# Reading a nanobody interface, edit by edit

A short helix, the loop after it and the start of another helix form the surface that this nanobody covers. They belong to a DUF3263 domain-containing protein from Microbacterium, and they present a mix of hydrophobic side chains, acidic groups and a histidine.

Target sequence: MPTVPELFAFENQHPRHTSHKEMLIVDELGLAPARYYQLLNHAAGSLEGVQLDPILCRRVTHSRLVRDDRPAS

Starting nanobody (VHH): QVQLVESGGGLVQAGGSLRLSCAASGFTLSSYTNLWYRQAPGKQRELVAAITKSGTTVYADFVEGRFTISRGNAKNTVYLQMNSLSVEDTAVYYCATPRYGGGIFLDPYWGQGTQVTVSS

Predicted complex (target, then binder):
Amino acid sequence: MPTVPELFAFENQHPRHTSHKEMLIVDELGLAPARYYQLLNHAAGSLEGVQLDPILCRRVTHSRLVRDDRPAS
Amino acid sequence: QVQLVESGGGLVQAGGSLRLSCAASGFTLSSYTNLWYRQAPGKQRELVAAITKSGTTVYADFVEGRFTISRGNAKNTVYLQMNSLSVEDTAVYYCATPRYGGGIFLDPYWGQGTQVTVSS
Repeated sequence: MPTVPELFAFENQHPRHTSHKEMLIVDELGLAPARYYQLLNHAAGSLEGVQLDPILCRRVTHSRLVRDDRPAS
Repeated sequence: QVQLVESGGGLVQAGGSLRLSCAASGFTLSSYTNLWYRQAPGKQRELVAAITKSGTTVYADFVEGRFTISRGNAKNTVYLQMNSLSVEDTAVYYCATPRYGGGIFLDPYWGQGTQVTVSS
């Protein structure tokens, strides 16, 4: 189970939702992408999350993920 | 020459089963995470299932225990066993594997896709 700092570090490195990010979520975190976002959203609404990175929390809670769904080019 | 080739798609009645195969050449599948995606017309491509290098399996919520991903290392092939199929499972199914070069994630390898059509 990733910690709040681990979730935020991953999100800051991979801010756009793409097939690439989905594969990294599985490969590095062992999570389904939907579960990752559930955990990320919960962390972004938590006291620990807001104290750690309030700018990321605002971005996560107020925006929809940008998704690139095209097959490998 | 890296290739991923899907097979096993087709037409099946609701409630039926299919087994998809993805045969890899040019690399060893068990050294990488292997993934199944699907895309229905007018919808975004979505992850269905994955198996990591260590053998950990991951499934999308919509799978609801109906599908099983597995890997046959002797055949360098990843499988998706799909049971209790419904019309909502109709899509082109793709296998994919992440690609890394110099410690950087590159564009993944994708197969060409195999059509699954579930009739009511």

All structures and outcomes here come from a structure prediction model, and real binding may differ. Residues are numbered sequentially along each chain, without an antibody numbering scheme.

In the starting model, the nanobody meets the target with its framework as well as its three variable loops, CDR1 to CDR3. Each design below is made from the best design so far and compared with it.

## Design 1: D107E

D107E, in CDR3, leaves predicted binding about the same. The binder's aspartate only grazes target S73, so it probably has little to lose. Glutamate keeps the charge and adds reach, but the model cannot place this variant reliably. The starting design stays.

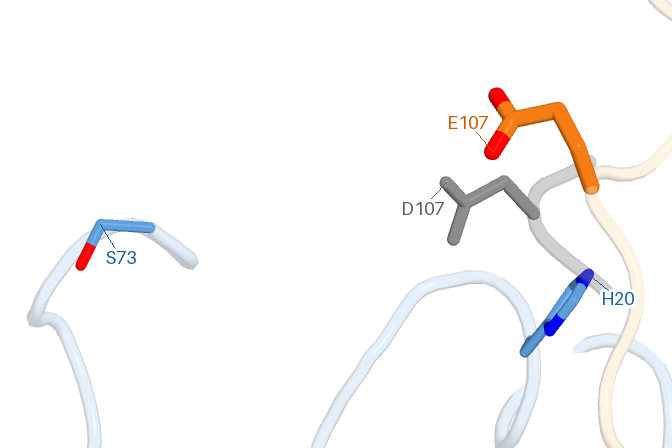
D107E near target H20 and S73, with the old side chain in gray, the new one in orange and target residues in blue. Only one of the repeated predictions is pictured each time, with dashes for its possible hydrogen bonds; the text goes by what most predictions agree on, which may be fewer bonds.

## Design 2: T33S and F105L

Together, T33S in CDR1 and F105L in CDR3 are predicted to be tolerated, with no real gain. Serine keeps threonine's hydrogen bond to target D27 but, lacking the methyl group, loses the packing against it. Leucine still touches target H20 and L24, while phenylalanine's contact with M23 disappears. The lost contacts seem dispensable, though neither edit is kept.

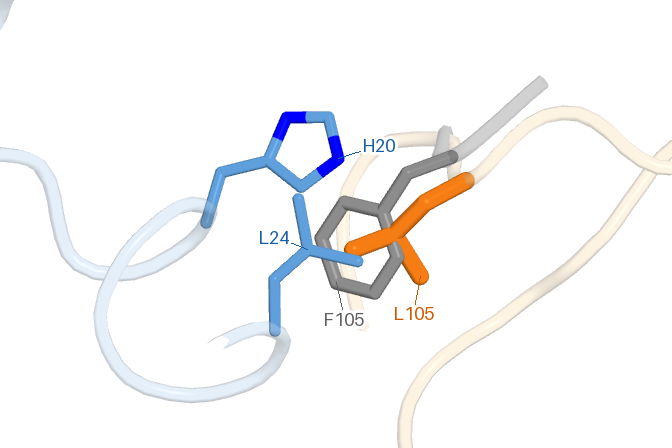
F105L beside target H20 and L24, with the old binder laid onto the new pose.

## Design 3: L35P and V58T

Predicted affinity falls with L35P in CDR1 and V58T in CDR2. Binder L35 originally rests against target M23 and V26, and binder V58 against target V26, L31 and A32. The variant has no dependable pose. Proline may distort the backbone, while threonine brings a hydroxyl to a nonpolar patch. Either could be responsible, and both are dropped.

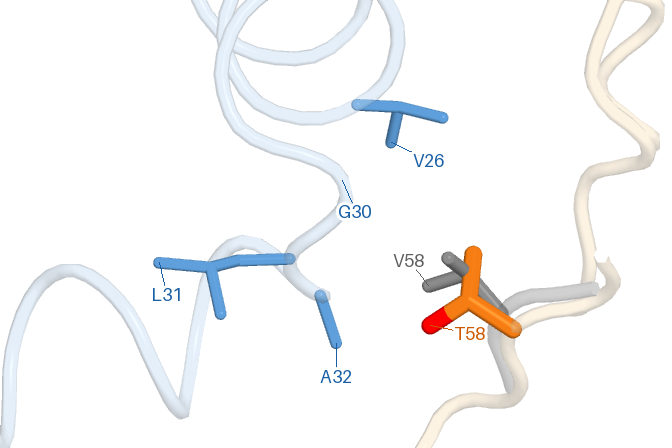
V58T overlaid on the earlier pose, with target V26, G30, L31 and A32.

## Design 4: L29V and D107E

Combining L29V in CDR1 with D107E is predicted to boost binding. Neither new side chain holds a steady contact with the target, and neither does the original binder L29. The faint touch on target S73 is gone, while elsewhere binder T52 comes to rest against target V26.

Since D107E alone makes little difference, the gain probably involves L29V, perhaps through a change in loop shape, though it may need both edits. This becomes the best design so far.

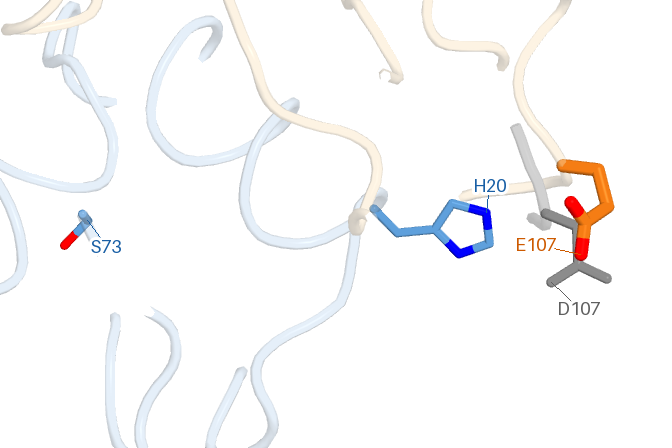
D107E with target H20 and S73.

## Design 5: P108Y

The CDR3 edit P108Y is disfavored by the calculation. Proline lies against target H20 and M23, whereas the tyrosine variant cannot be positioned with confidence. A large aromatic ring may not fit here, and removing proline also frees a constrained backbone. P108 stays.

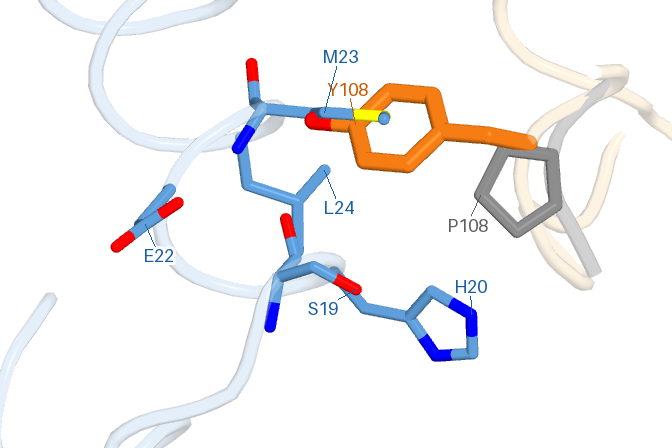
P108Y overlaid on the earlier pose, with target S19, H20, E22, M23 and L24.

## Design 6: N34M

With N34M in CDR1, predicted affinity rises sharply. Neither asparagine nor methionine makes a lasting contact with the target, so contacts do not explain the result.

In nanobodies, this position usually points into the hydrophobic core. Methionine may fill that space better than a polar amide and so steady its neighbors, binder T33 and L35, which do face the target. N34M joins L29V and D107E in the best design so far.

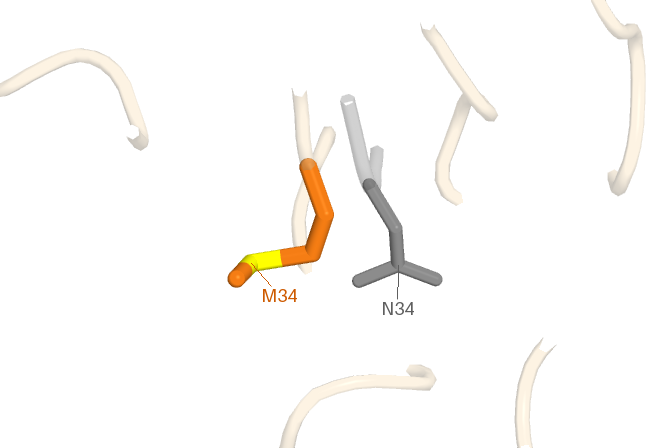
N34M, with no target residue close enough to be drawn.

## Design 7: L35G

Predicted binding is far weaker with L35G in CDR1. In the best design so far, this leucine leans on target M23, a flexible, nonpolar side chain that suits a hydrocarbon partner. Glycine has no side chain to offer, and the model finds no convincing arrangement for the complex. Lost packing and a looser backbone are both plausible causes. L35 is retained.

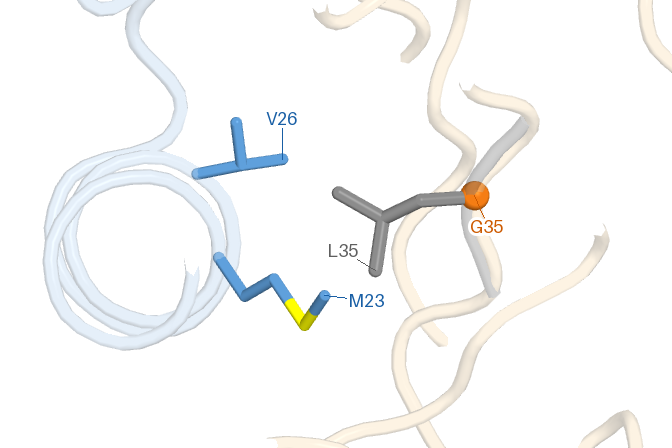
L35G overlaid on the earlier pose, with target M23 and V26.

## Design 8: V58A

V58A, in CDR2, is predicted to diminish binding greatly. Valine spans target V26, L31 and A32, where the helix gives way to the loop. Alanine still reaches V26 and A32 but loses L31. The pose also shifts, and binder Y100 no longer lies against target L24.

Valine's branched side chain therefore seems to help seat the whole nanobody, which would explain why trimming it is felt as far away as CDR3. The edit is discarded.

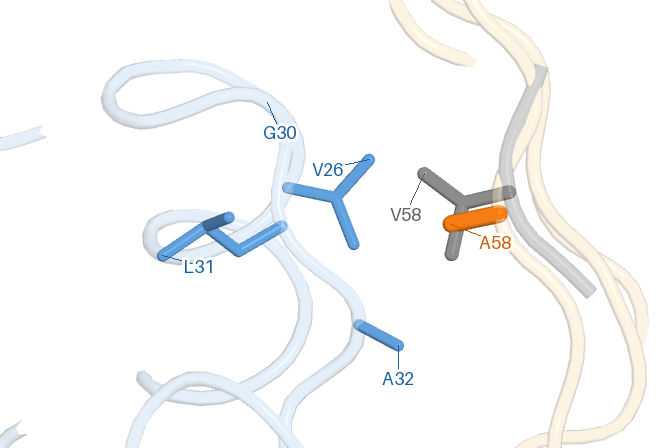
V58A with target V26, G30, L31 and A32.

## Design 9: P98K

The calculation strongly disfavors P98K in CDR3. Proline sits against target M23 and L24, both hydrophobic, and no reliable pose emerges with lysine. Burying a charged amine there would strip away its water, a cost that may go unrepaid. Lysine is not carried forward.

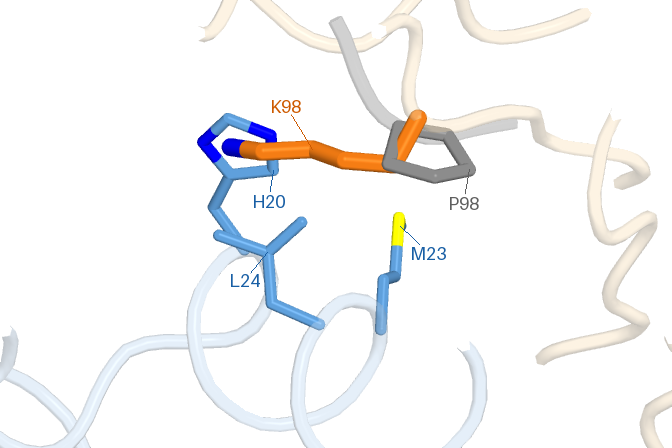
P98K overlaid on the earlier pose, with target H20, M23 and L24.

## Design 10: T52F

Predicted affinity falls steeply with T52F in CDR2. Threonine touches target V26, while the placement of the phenylalanine variant is uncertain. A hydrophobic ring suits valine chemically, so the likelier problem is that it needs more room than this spot allows. T52 remains.

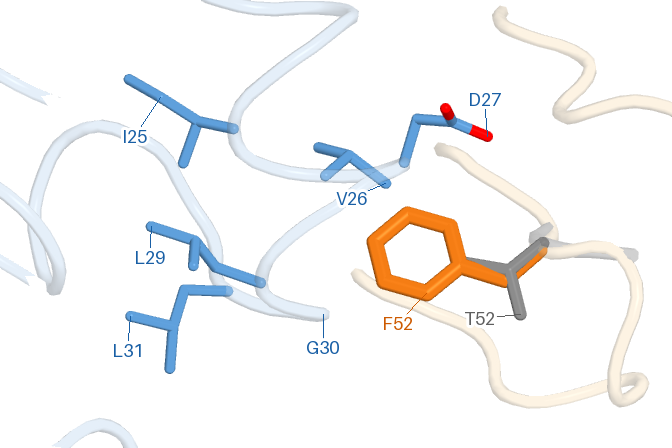
T52F overlaid on the earlier pose, with target I25, V26, D27, L29, G30 and L31.

## Design 11: T33S and V58S

Pairing T33S in CDR1 with V58S in CDR2 is predicted to be highly damaging. Beforehand, binder T33 hydrogen-bonds to target D27 and binder V58 covers target V26, L31 and A32. Afterward, the model cannot settle on a pose.

V58S is the stronger suspect, because T33S is tolerated in design 2 and shrinking V58 is costly in design 8. This pair cannot separate the effects, however, and neither edit is kept.

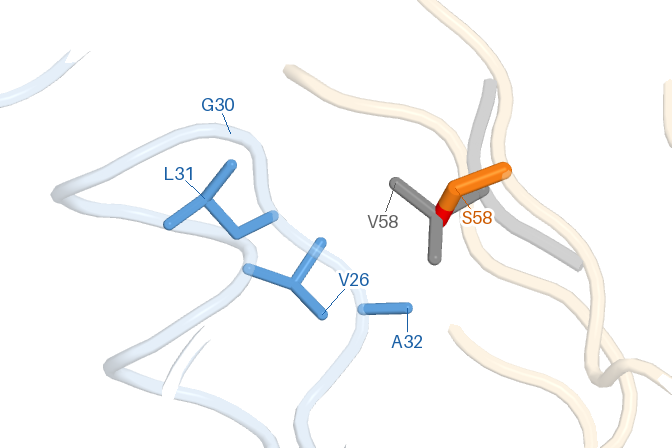
V58S overlaid on the earlier pose, with target V26, G30, L31 and A32.

## Design 12: P98L

Predicted binding is stronger with P98L in CDR3. Leucine preserves proline's contacts with target M23 and L24 and extends to D27. The rest of the loop gives something up: binder R99 loses a backbone hydrogen bond to target H20, and binder Y100 loses both its contact with target L24 and its hydrogen bond to D27.

Fuller nonpolar coverage of the helix appears to outweigh those losses. P98L is added to the best design so far.

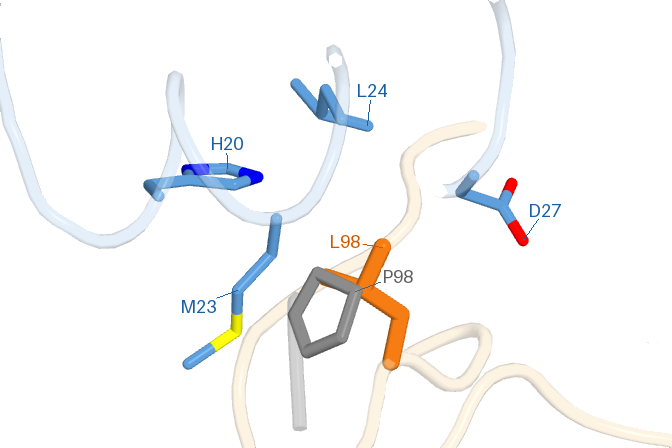
P98L with target H20, M23, L24 and D27.

## Design 13: V58S and L98S

V58S in CDR2 and L98S in CDR3 together make predicted binding much weaker. Binder V58 normally meets target V26, L31 and A32, and binder L98 meets target M23, L24 and D27. With serines in their place, there is no trustworthy pose. Small polar side chains probably leave both patches poorly covered, although each edit's share is unknown. Both are set aside.

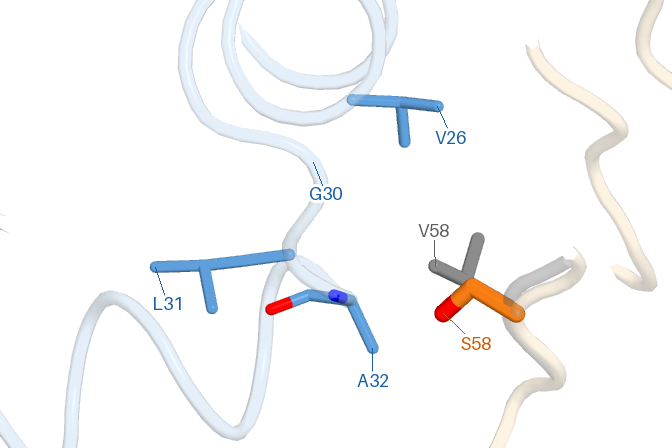
V58S laid onto the earlier pose, beside target V26, G30, L31 and A32.

## Design 14: P108L

P108L, in CDR3, is predicted to diminish binding severely. Proline fits against target H20 and M23, and the leucine variant has no well-defined position on the target. With both tyrosine and leucine disfavored, this site seems to depend on proline's compact ring or its backbone constraint more than on hydrophobic bulk. P108 stays again.

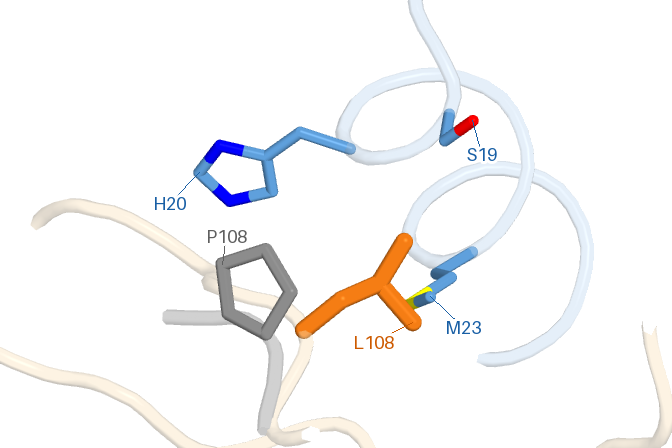
P108L overlaid on the earlier pose, with target S19, H20 and M23.

## Design 15: T33I

Predicted affinity is essentially unchanged by T33I in CDR1. Isoleucine cannot form threonine's hydrogen bond to target D27, but it still touches that residue and also reaches target V26. Meanwhile, binder A50 and T52 lose their own contacts with V26.

The gains and losses may cancel, which suggests that the hydrogen bond is replaceable. The best design so far keeps T33.

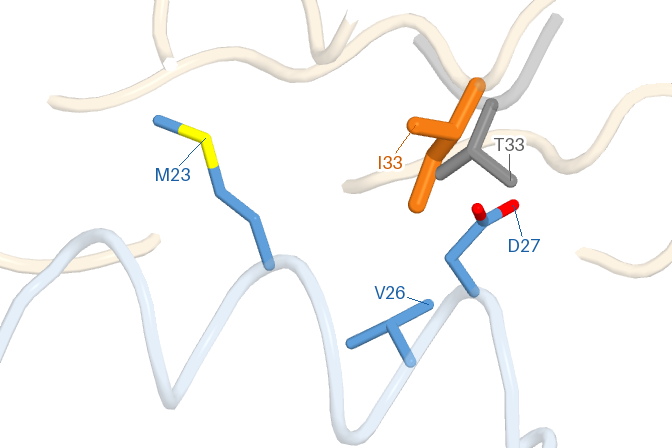
T33I with target M23, V26 and D27.

## Design 16: L98F

The CDR3 edit L98F is heavily disfavored by the calculation. Phenylalanine retains leucine's contacts with target M23, L24 and D27 and even adds H20. Elsewhere, though, binder Y37 loses its packing against target S19, binder T52 parts from target V26, and binder L106 loses a backbone hydrogen bond to target H20.

The larger ring may act as a wedge, gaining contact locally while spoiling the wider fit. L98 is retained.

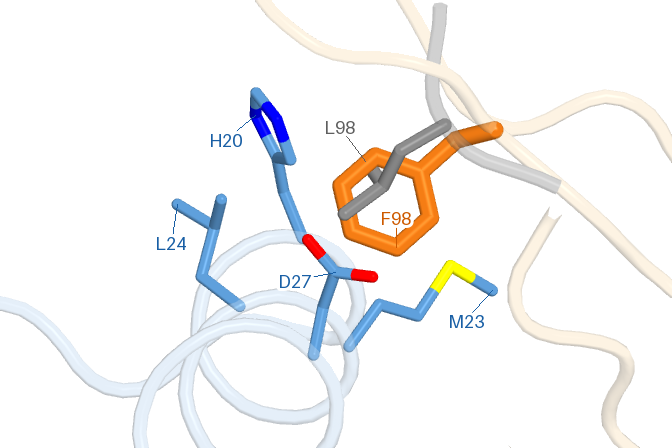
L98F with target H20, M23, L24 and D27.

## Design 17: T33R

With T33R in CDR1, predicted affinity falls a long way. Threonine nestles against target D27 and hydrogen-bonds to it. Arginine could in principle form a salt bridge with that aspartate, but the model gives no credible pose to support one. Serine and isoleucine are tolerated in earlier designs, so arginine may simply be too long for the space. The edit is dropped.

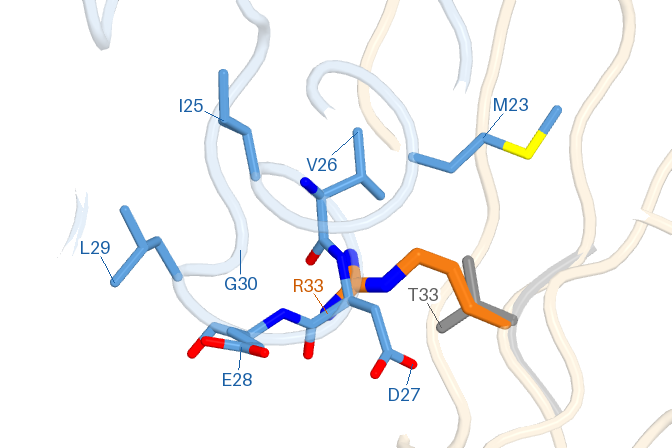
T33R overlaid on the earlier pose, with nearby target residues including M23, V26, D27 and E28.

## The final design: L29V, N34M, P98L and D107E

Design 12 is the best overall, with far stronger predicted binding than the start and a confidently modeled interface.

Final sequence: QVQLVESGGGLVQAGGSLRLSCAASGFTVSSYTMLWYRQAPGKQRELVAAITKSGTTVYADFVEGRFTISRGNAKNTVYLQMNSLSVEDTAVYYCATLRYGGGIFLEPYWGQGTQVTVSS

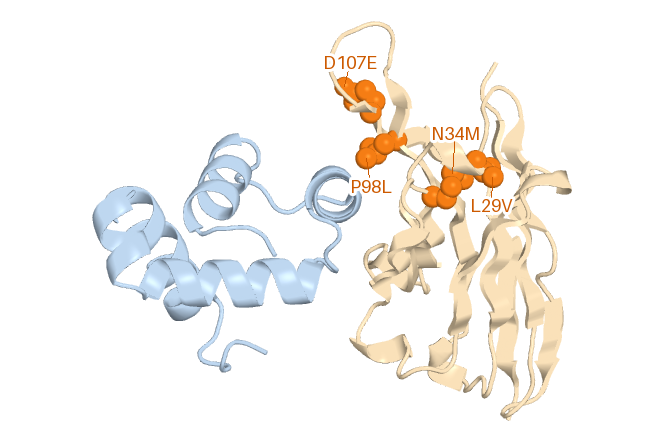
The whole final complex, with the target in pale blue, the binder in pale orange and the side chains changed by L29V, N34M, P98L and D107E as orange spheres.

## What this target wants from a binder

The predictions favor closely fitted, mostly nonpolar coverage of two neighboring patches. Around target M23 gather binder L35, Y37, L98, P108 and W110. Around target V26 sit binder A50, T52 and V58, with V58 extending to target L31 and A32 and binder L47 meeting target P33. Hydrogen bonds complete the interface: binder Y37 to target E22 and the backbone of S19, binder T33 to target D27, and the backbone of binder L106 to target H20.

Among the binder side chains tried, the calculation prefers leucine at 35 and 98, valine at 58, threonine at 52 and proline at 108. Position 33 accepts a small or medium uncharged residue. Away from the interface, methionine at 34 is strongly favored, and V29 with E107 is favored as a pair.

The predictions argue against shrinking the hydrophobic side chains at 35 and 58, placing long charged residues at 33 or 98, replacing the proline at 108, and forcing aromatic rings into 52 or 98. On this surface, extra contact is expected to help only when the side chain also fits.